The target is the KhpB N-terminal domain-containing RNA-binding protein from Nautiliaceae, possibly one domain of it: MRVEAKTLEDAYYEAAKKLNCSVTDLEVTIIQYPSRGLFGLFSKTAIIEVDDNIQRDIEDVIPEIKEQLKKLFEKSCFNLDTFEVYKYDEETVFIKIDGEDAALLIGKEGYRYNALNFMLYSWINQKYGFKVRLEIAEFLKTQEEMLRSFLAPFIEKVRERGYGKTKPFDGILAFIALEILREEFPDRYVAIKDRNGEKFVVIGEKHGNNSGNSDA

The starting design is a minibinder of 63 residues: MKISEEDLEELIEAMIEFLQAIKNGKVTPESLEKILKKFMKALGPGDPESQKKIAKKILKFLR

Here is the predicted structure of the unmutated complex.
């Protein structure tokens, strides 16, 4: 992106304004220095080239992201008592939502969570260049904890027998179960099987102790 | 590369529409599909095939 102005100072401020960042965050190459010329004749403007792909410091954008999200939920009349936006790592913003209406954002089998997560990720990634982690009322954490507790007897059975097959799980639970069981049995065959739209996880020896090939 | 201010406003409006539908208990597969299409149109110049894949994944979770 090229910016032209009467002075370098003006060019820098115009570039920072256009990129919505601090002047100190600009990656600038000076193409033309300004000069007054001779009696105002042959004068030169300041021309700079600015890298417009600069990713802003995550700490500087978090307050802006939080304010935008506050307005979003206020305009939608959602009652939230926990609303946090903070740095998860150098590339990732963490958004935590809890409160009276937070459970409405999850929906049956997490469908609303998935839609909201997609929208927030797309918006924040497009505007600011950061990834997003979204937690609503500890939904993913709670699902994982419940599933680990539920799978504990099955895990013991597999440890004793060397193989096993879970009961069917709905949607996202099958994938969470797969992840848990792969952590517990890293040296075994662990795969999801699909039967009539129902998903379950099978565990066997890596040499195909299952009565058929599985796709995961 | 960068999303326009008009397109950004359309993204926010689609998200408001989504949240209002949830709050009012009026979320259907058809209404969410409309909202997601509006949202994806406002995302602009992404790869059309990638956008179709993302939309199909979200709609599968709704059905």
């Amino acid at each position: 992106m090229r910016v032209e102005a009467k002075t370098l100072e003006d060019a820098y401020y115009e570039a920072a304004k256009k990129l919505n960042c601090s002047v100190t965050d600009l990656e600038v190459t000076i193409i033309q220095y300004p000069s007054r010329g001779l009696f105002g004749l042959f004068s030169k403007t300041a021309i700079i080239e600015v890298d417009d792909n600069i990713q802003r410091d995550i700490e500087d954008v978090i307050p802006e992201i939080k304010e935008q999200l506050k307005k979003l939920f206020e305009k939608s009349c959602f009652n939230l008592d926990t609303f946090e936006v903070y740095k998860y790592d150098e590339e990732t913003v963490f958004i935590k939502i809890d409160g009276e209406d937070a459970a409405l954002l999850i929906g049956k089998e997490g469908y609303r969570y998935n839609a909201l997560n997609f929208m927030l990720y797309s918006w924040i990634n497009q505007k600011y260049g950061f990834k997003v982690r979204l937690e609503i009322a500890e939904f993913l954490k709670t699902q994982e904890e419940m599933l680990r507790s539920f799978l504990a007897p099955f895990i013991e059975k597999v440890r004793e027998r060397g193989y096993g097959k879970t009961k069917p799980f709905d949607g996202i639970l099958a994938f969470i179960a797969l992840e848990i069981l792969r952590e517990e049995f890293p040296d075994r065959y662990v795969a999801i099987k699909d039967r009539n739209g129902e998903k379950f996880v099978v565990i066997g020896e890596k040499h195909g102790n299952n009565s058929g090939n599985s796709d995961a | 590369m960068k999303i326009s201010e008009e397109d950004l406003e359309e993204l926010i409006e689609a998200m408001i529409e989504f949240l209002q539908a949830i709050k009012n208990g009026k979320v259907t597969p058809e209404s969410l599909e409309k909202i997601l299409k509006k949202f994806m149109k406002a995302l602009g110049p992404g790869d059309p095939e990638s956008q179709k894949k993302i939309a199909k994944k979200i709609l599968k979770f709704l059905r």

The site is largely helical. Binder helix 1 runs across target L72, F78, M119 and W123, with D101 and K127 at the edges, while helices 2 and 3 lie around target F118 and Y111. All structures and binding outcomes here are computed, not measured.

## Design 1: L11K/F39I

Binder L11 rests on target W123, and binder F39 on F118, M119 and S122. The pair of swaps is predicted to be deleterious, leaving the starting design in place. No reliable pose emerges, but a charge beside W123 and a smaller side chain at 39 could each weaken hydrophobic packing.

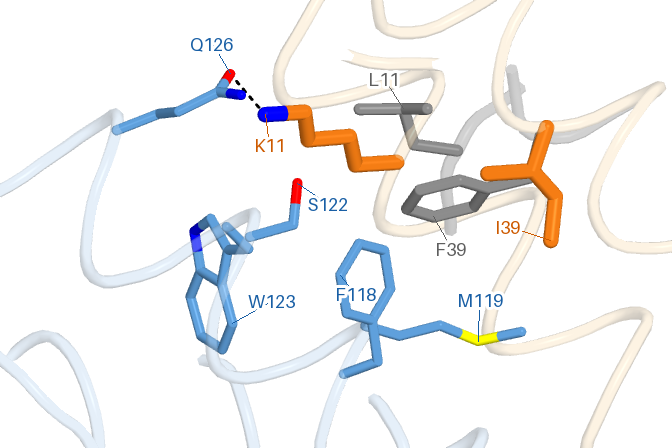
F39I and L11K near target F118, M119 and W123, with old side chains gray, new ones orange and target residues blue. Only one of the repeated predictions is pictured each time, with dashes for its possible hydrogen bonds; the description keeps to bonds found in a majority of the models.

## Design 2: L8A/K23Y/I54H

Binder L8 touches target K127, K23 lies against F78 and forms a salt bridge with D101, and I54 meets F118. Predicted affinity decreases. The model cannot place this binder with confidence; losing the charge opposite D101 is one plausible cost.

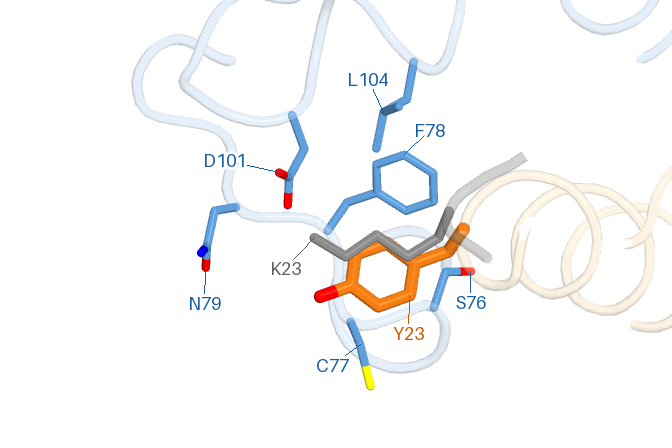
K23Y beside target F78 and D101.

## Design 3: I35V/F39Y/F61Y

Binder I35 only grazes target M119, F39 covers F118, M119 and S122, and F61 leans on Y111. Together the swaps are predicted to be deleterious.

V35 remains marginal. Y39 hydrogen-bonds to the backbone of target M119 and W123 and keeps M119 and S122, but leaves F118. Y61 moves to N114, and binder L11 loses W123. The new polar bonds may not repay the lost packing on aromatic rings.

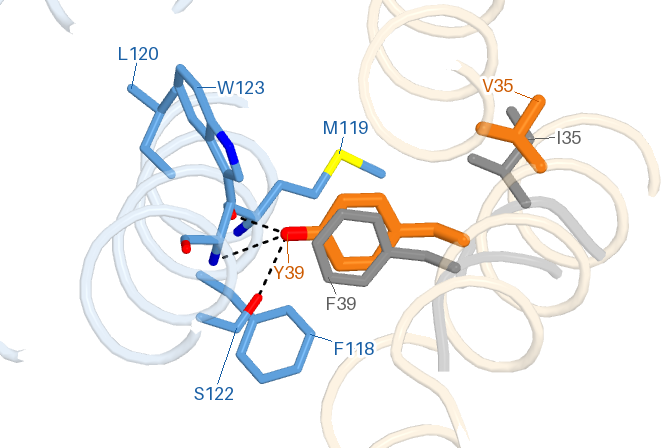
F39Y and I35V near target F118, M119 and W123.

## Design 4: F39M/F61Y/L62Y

Binder F39 sits on the target F118/M119 patch, while F61 and L62 both contact Y111. Predicted affinity decreases, and the binding mode is uncertain. Flexible methionine may fill the patch less well than a rigid ring, though either tyrosine could also contribute.

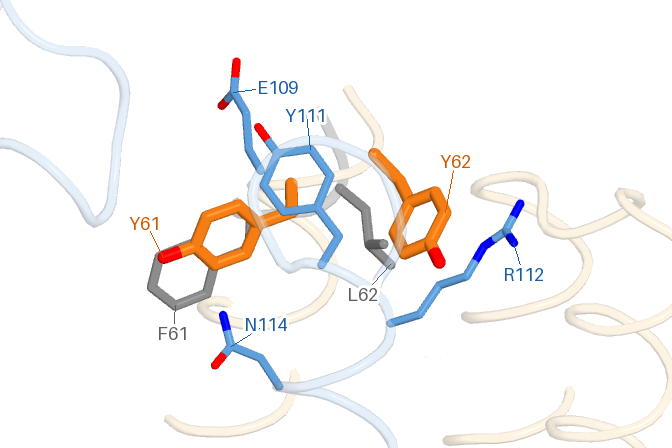
F61Y and L62Y near target Y111 and N114, with the variant laid onto the earlier pose.

## Design 5: I3S/Q20E/K23M

Binder I3 brushes target Q126, Q20 rests on S76, and K23 pairs with D101. This combination is predicted to be deleterious and yields no dependable pose. Removing a positive charge and adding a negative one may make this end of helix 1 less suited to the acidic D101.

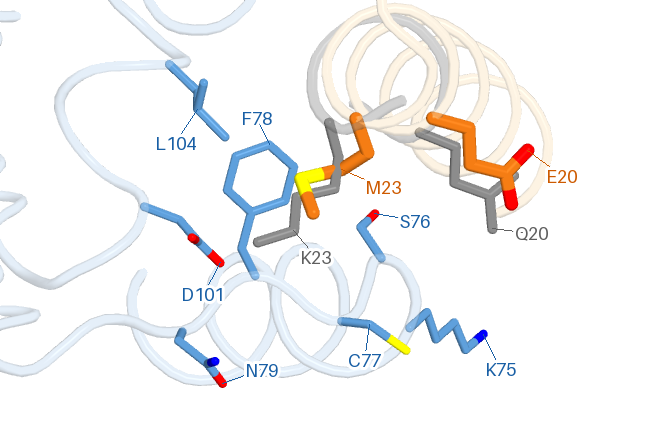
K23M and Q20E near target S76, F78 and D101.

## Design 6: F39Y/I58M

Binder F39 and I58 both lie against target F118. With the two replaced, predicted affinity decreases. New contacts cannot be read reliably, but F39Y also appears in design 3, which suggests, without isolating it, that a hydroxyl is unwelcome here.

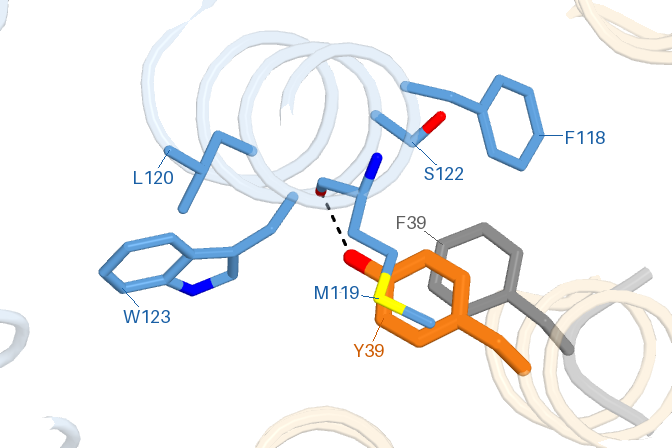
F39Y beside target F118, M119 and S122.

## Design 7: M15W/I22F/F39W

Binder M15 sits among target L72, M119 and W123; I22 meets F78, L104 and R112; and F39 lies on the F118/M119 patch. These swaps are predicted to be strongly deleterious, and the model finds no convincing arrangement. Each adds bulk at an already packed position, so crowding is a likely cause.

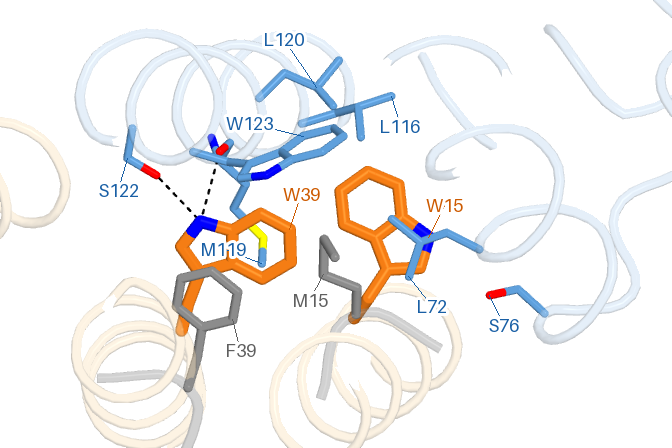
M15W and F39W near target L72, M119 and W123.

## Design 8: L11F/F18T/F61V

Binder L11 contacts target W123, F18 spans R112, A115, L116 and M119, and F61 touches Y111. Predicted affinity decreases. The pose is unresolved, although small, polar threonine would probably leave much of the surface under F18 uncovered.

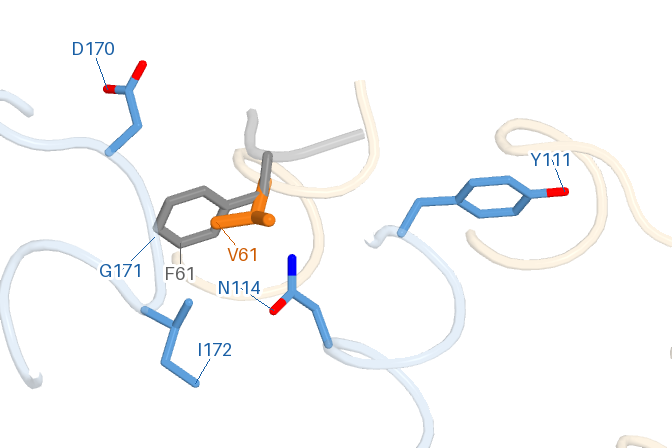
F61V near target Y111, N114 and D170.

## Design 9: I16P/F18M

Binder I16 lies on target L72 and K75, and F18 on the helix bearing A115 and L116. Predicted affinity decreases sharply, with no trustworthy pose. Proline lacks a backbone amide hydrogen and likely distorts the middle of helix 1, while the ring at 18 is also lost.

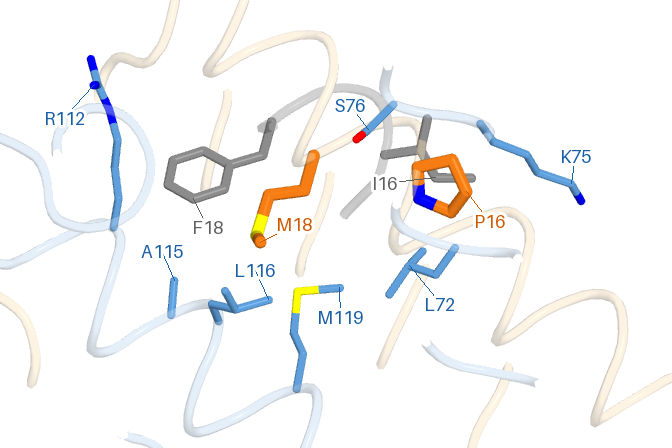
F18M and I16P near target L72, K75, L116 and M119.

## Design 10: K23E/L62N

Binder K23 forms the salt bridge to target D101, and L62 touches Y111. Changing both is predicted to be deleterious. Although the binder's placement is uncertain, glutamate would be expected to repel D101, and asparagine offers Y111 less nonpolar surface.

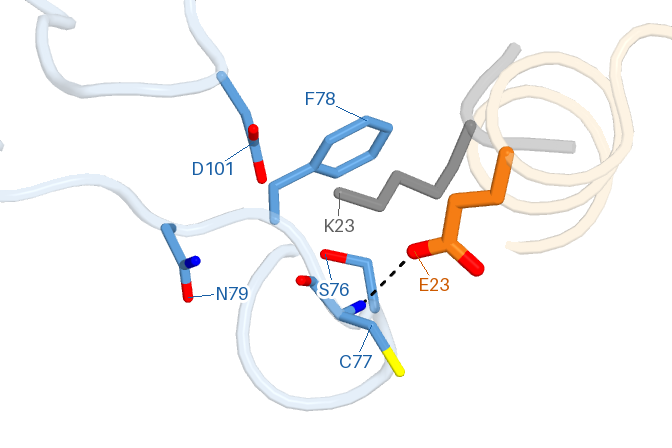
K23E beside target F78 and D101.

## Design 11: I16V/F18I

Binder I16 contacts target L72 and K75, and F18 reaches from R112 to M119. Predicted affinity decreases, so the starting design is still the best design so far. No firm pose is available. Both swaps stay hydrophobic but shrink the side chain, suggesting that size matters at one or both positions.

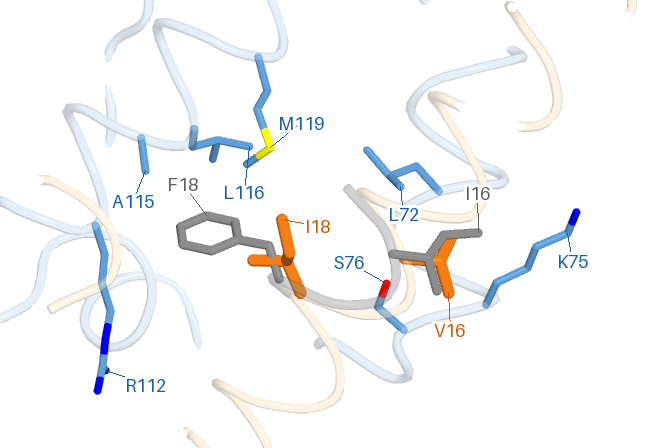
F18I and I16V near target L72, A115, L116 and M119.

## Design 12: M1N/L8E

Binder M1 just reaches target Q126, and L8 rests against K127. The pair is predicted to be beneficial, and both swaps carry forward in the new best design so far.

E8 keeps the contact with K127, adds a salt bridge to it and hydrogen-bonds to W123. N1 only skims target N53 and Q126. Elsewhere, binder I3 gains K127, I58 gains A115, and the L43 backbone hydrogen-bonds to Q126. Glutamate's match to the lysine charge and the indole NH is the likelier explanation, though it is not tested alone.

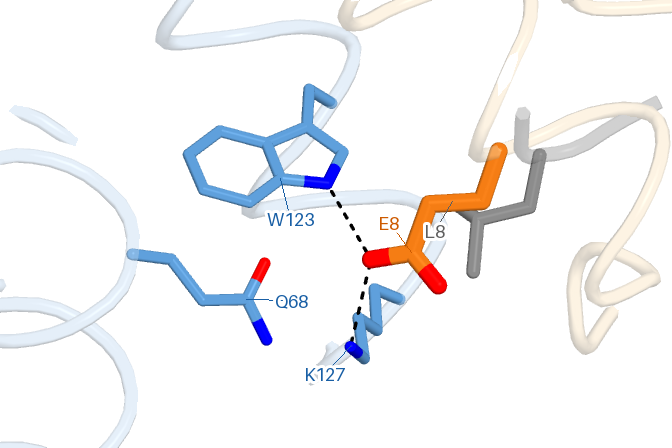
L8E beside target Q68, W123 and K127.

## Design 13: I3L/K57M/F61A

In design 12, binder I3 touches target Q126 and K127, K57 touches D170, and F61 touches Y111 and D170. Predicted affinity increases, making this the best design so far, with all three swaps retained.

The pose shifts. L3 keeps the same partners, M57 settles on N114, A115 and F118, and A61 rests on R112 and hydrogen-bonds to it through the backbone. Binder E8 and I12 gain packing on W123, and I58 on M119. In exchange, binder F18 loses R112, L32 loses Y111, and M40 loses F118. A small residue at 61 and a nonpolar one at 57 may let helix 3 seat better, but their contributions cannot be separated.

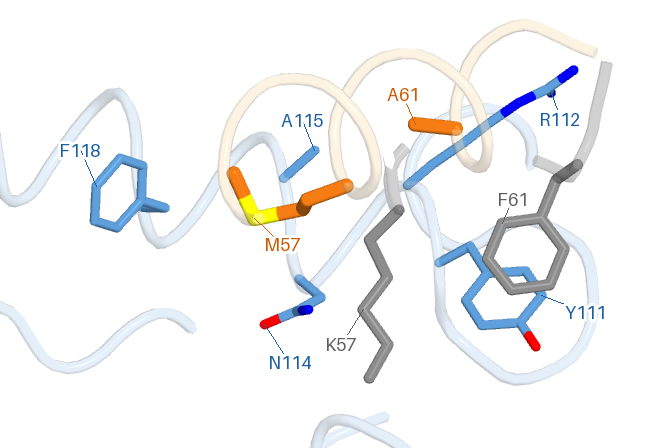
K57M and F61A near target R112, N114, A115 and F118, with the old binder laid onto the new pose.

## Design 14: I16Y/F18R/I58Q

In design 13, binder I16 contacts target L72 and K75, F18 covers A115, L116 and M119, and I58 meets M119. The set is predicted to be strongly deleterious.

Y16 keeps both partners, but R18 retains only M119, and Q58 hardly reaches A115 and M119. Binder Q20 loses S76 and its hydrogen bond to the K75 backbone, and K23 no longer packs against D101. Charged and polar groups on this hydrophobic surface probably loosen the fit, with effects spreading along helix 1.

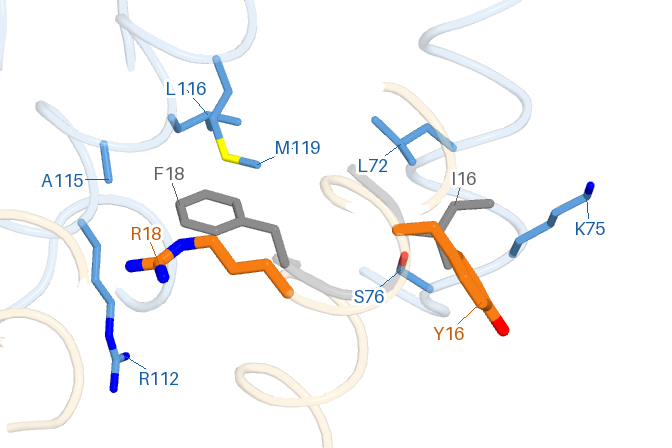
F18R and I16Y near target L72, K75, L116 and M119.

## Design 15: E8W/I12V

Binder E8 packs against target W123 and K127, with a hydrogen bond to the first and a salt bridge to the second; I12 contacts Q68 and W123. Relative to design 13, predicted affinity decreases.

W8 still touches both partners but makes neither polar bond, and V12 merely grazes L72. Binder L3 loses K127, and F18 loses L116. Bulk apparently does not replace charge complementarity at 8, though the shorter side chain at 12 may share the cost.

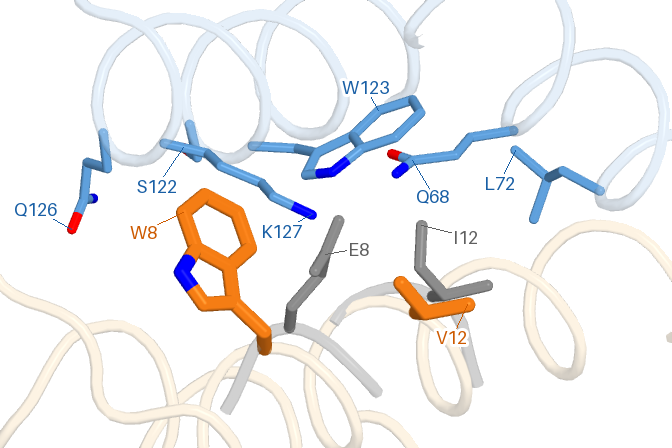
E8W and I12V near target Q68, W123 and K127.

## The final design and the target's preferences

Design 13 is the best overall. It carries M1N/I3L/L8E/K57M/F61A, has a confidently modelled interface, and is predicted to bind far better than the start.

Its sequence is: NKLSEEDEEELIEAMIEFLQAIKNGKVTPESLEKILKKFMKALGPGDPESQKKIAKMILKALR

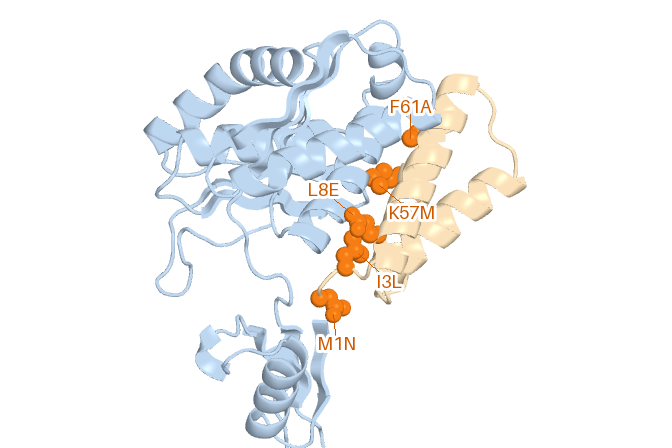
The final complex, with the target pale blue, the binder pale orange and side chains that differ from the start as orange spheres.

Because every design combines swaps, preferences at single positions are inferences. The predictions favor a hydrophobic face on binder helix 1: L11, I12 and M15 around target W123, I16 and L19 on L72, I22 on F78 and L104, and a phenyl ring at 18 over A115, L116 and M119. Complementary charges flank this face, with binder E8 opposite target K127 and K23 opposite D101. On the other helices, they favor phenylalanine at 39, nonpolar side chains at 54, 57 and 58 around target F118 and M119, and alanine at 61 beside R112, in combination with M57.

The predictions argue against proline within helix 1, added bulk at 15, 22 and 39 together, and smaller or polar replacements for F18. They also disfavor charge in the hydrophobic center and the loss of either flanking salt bridge.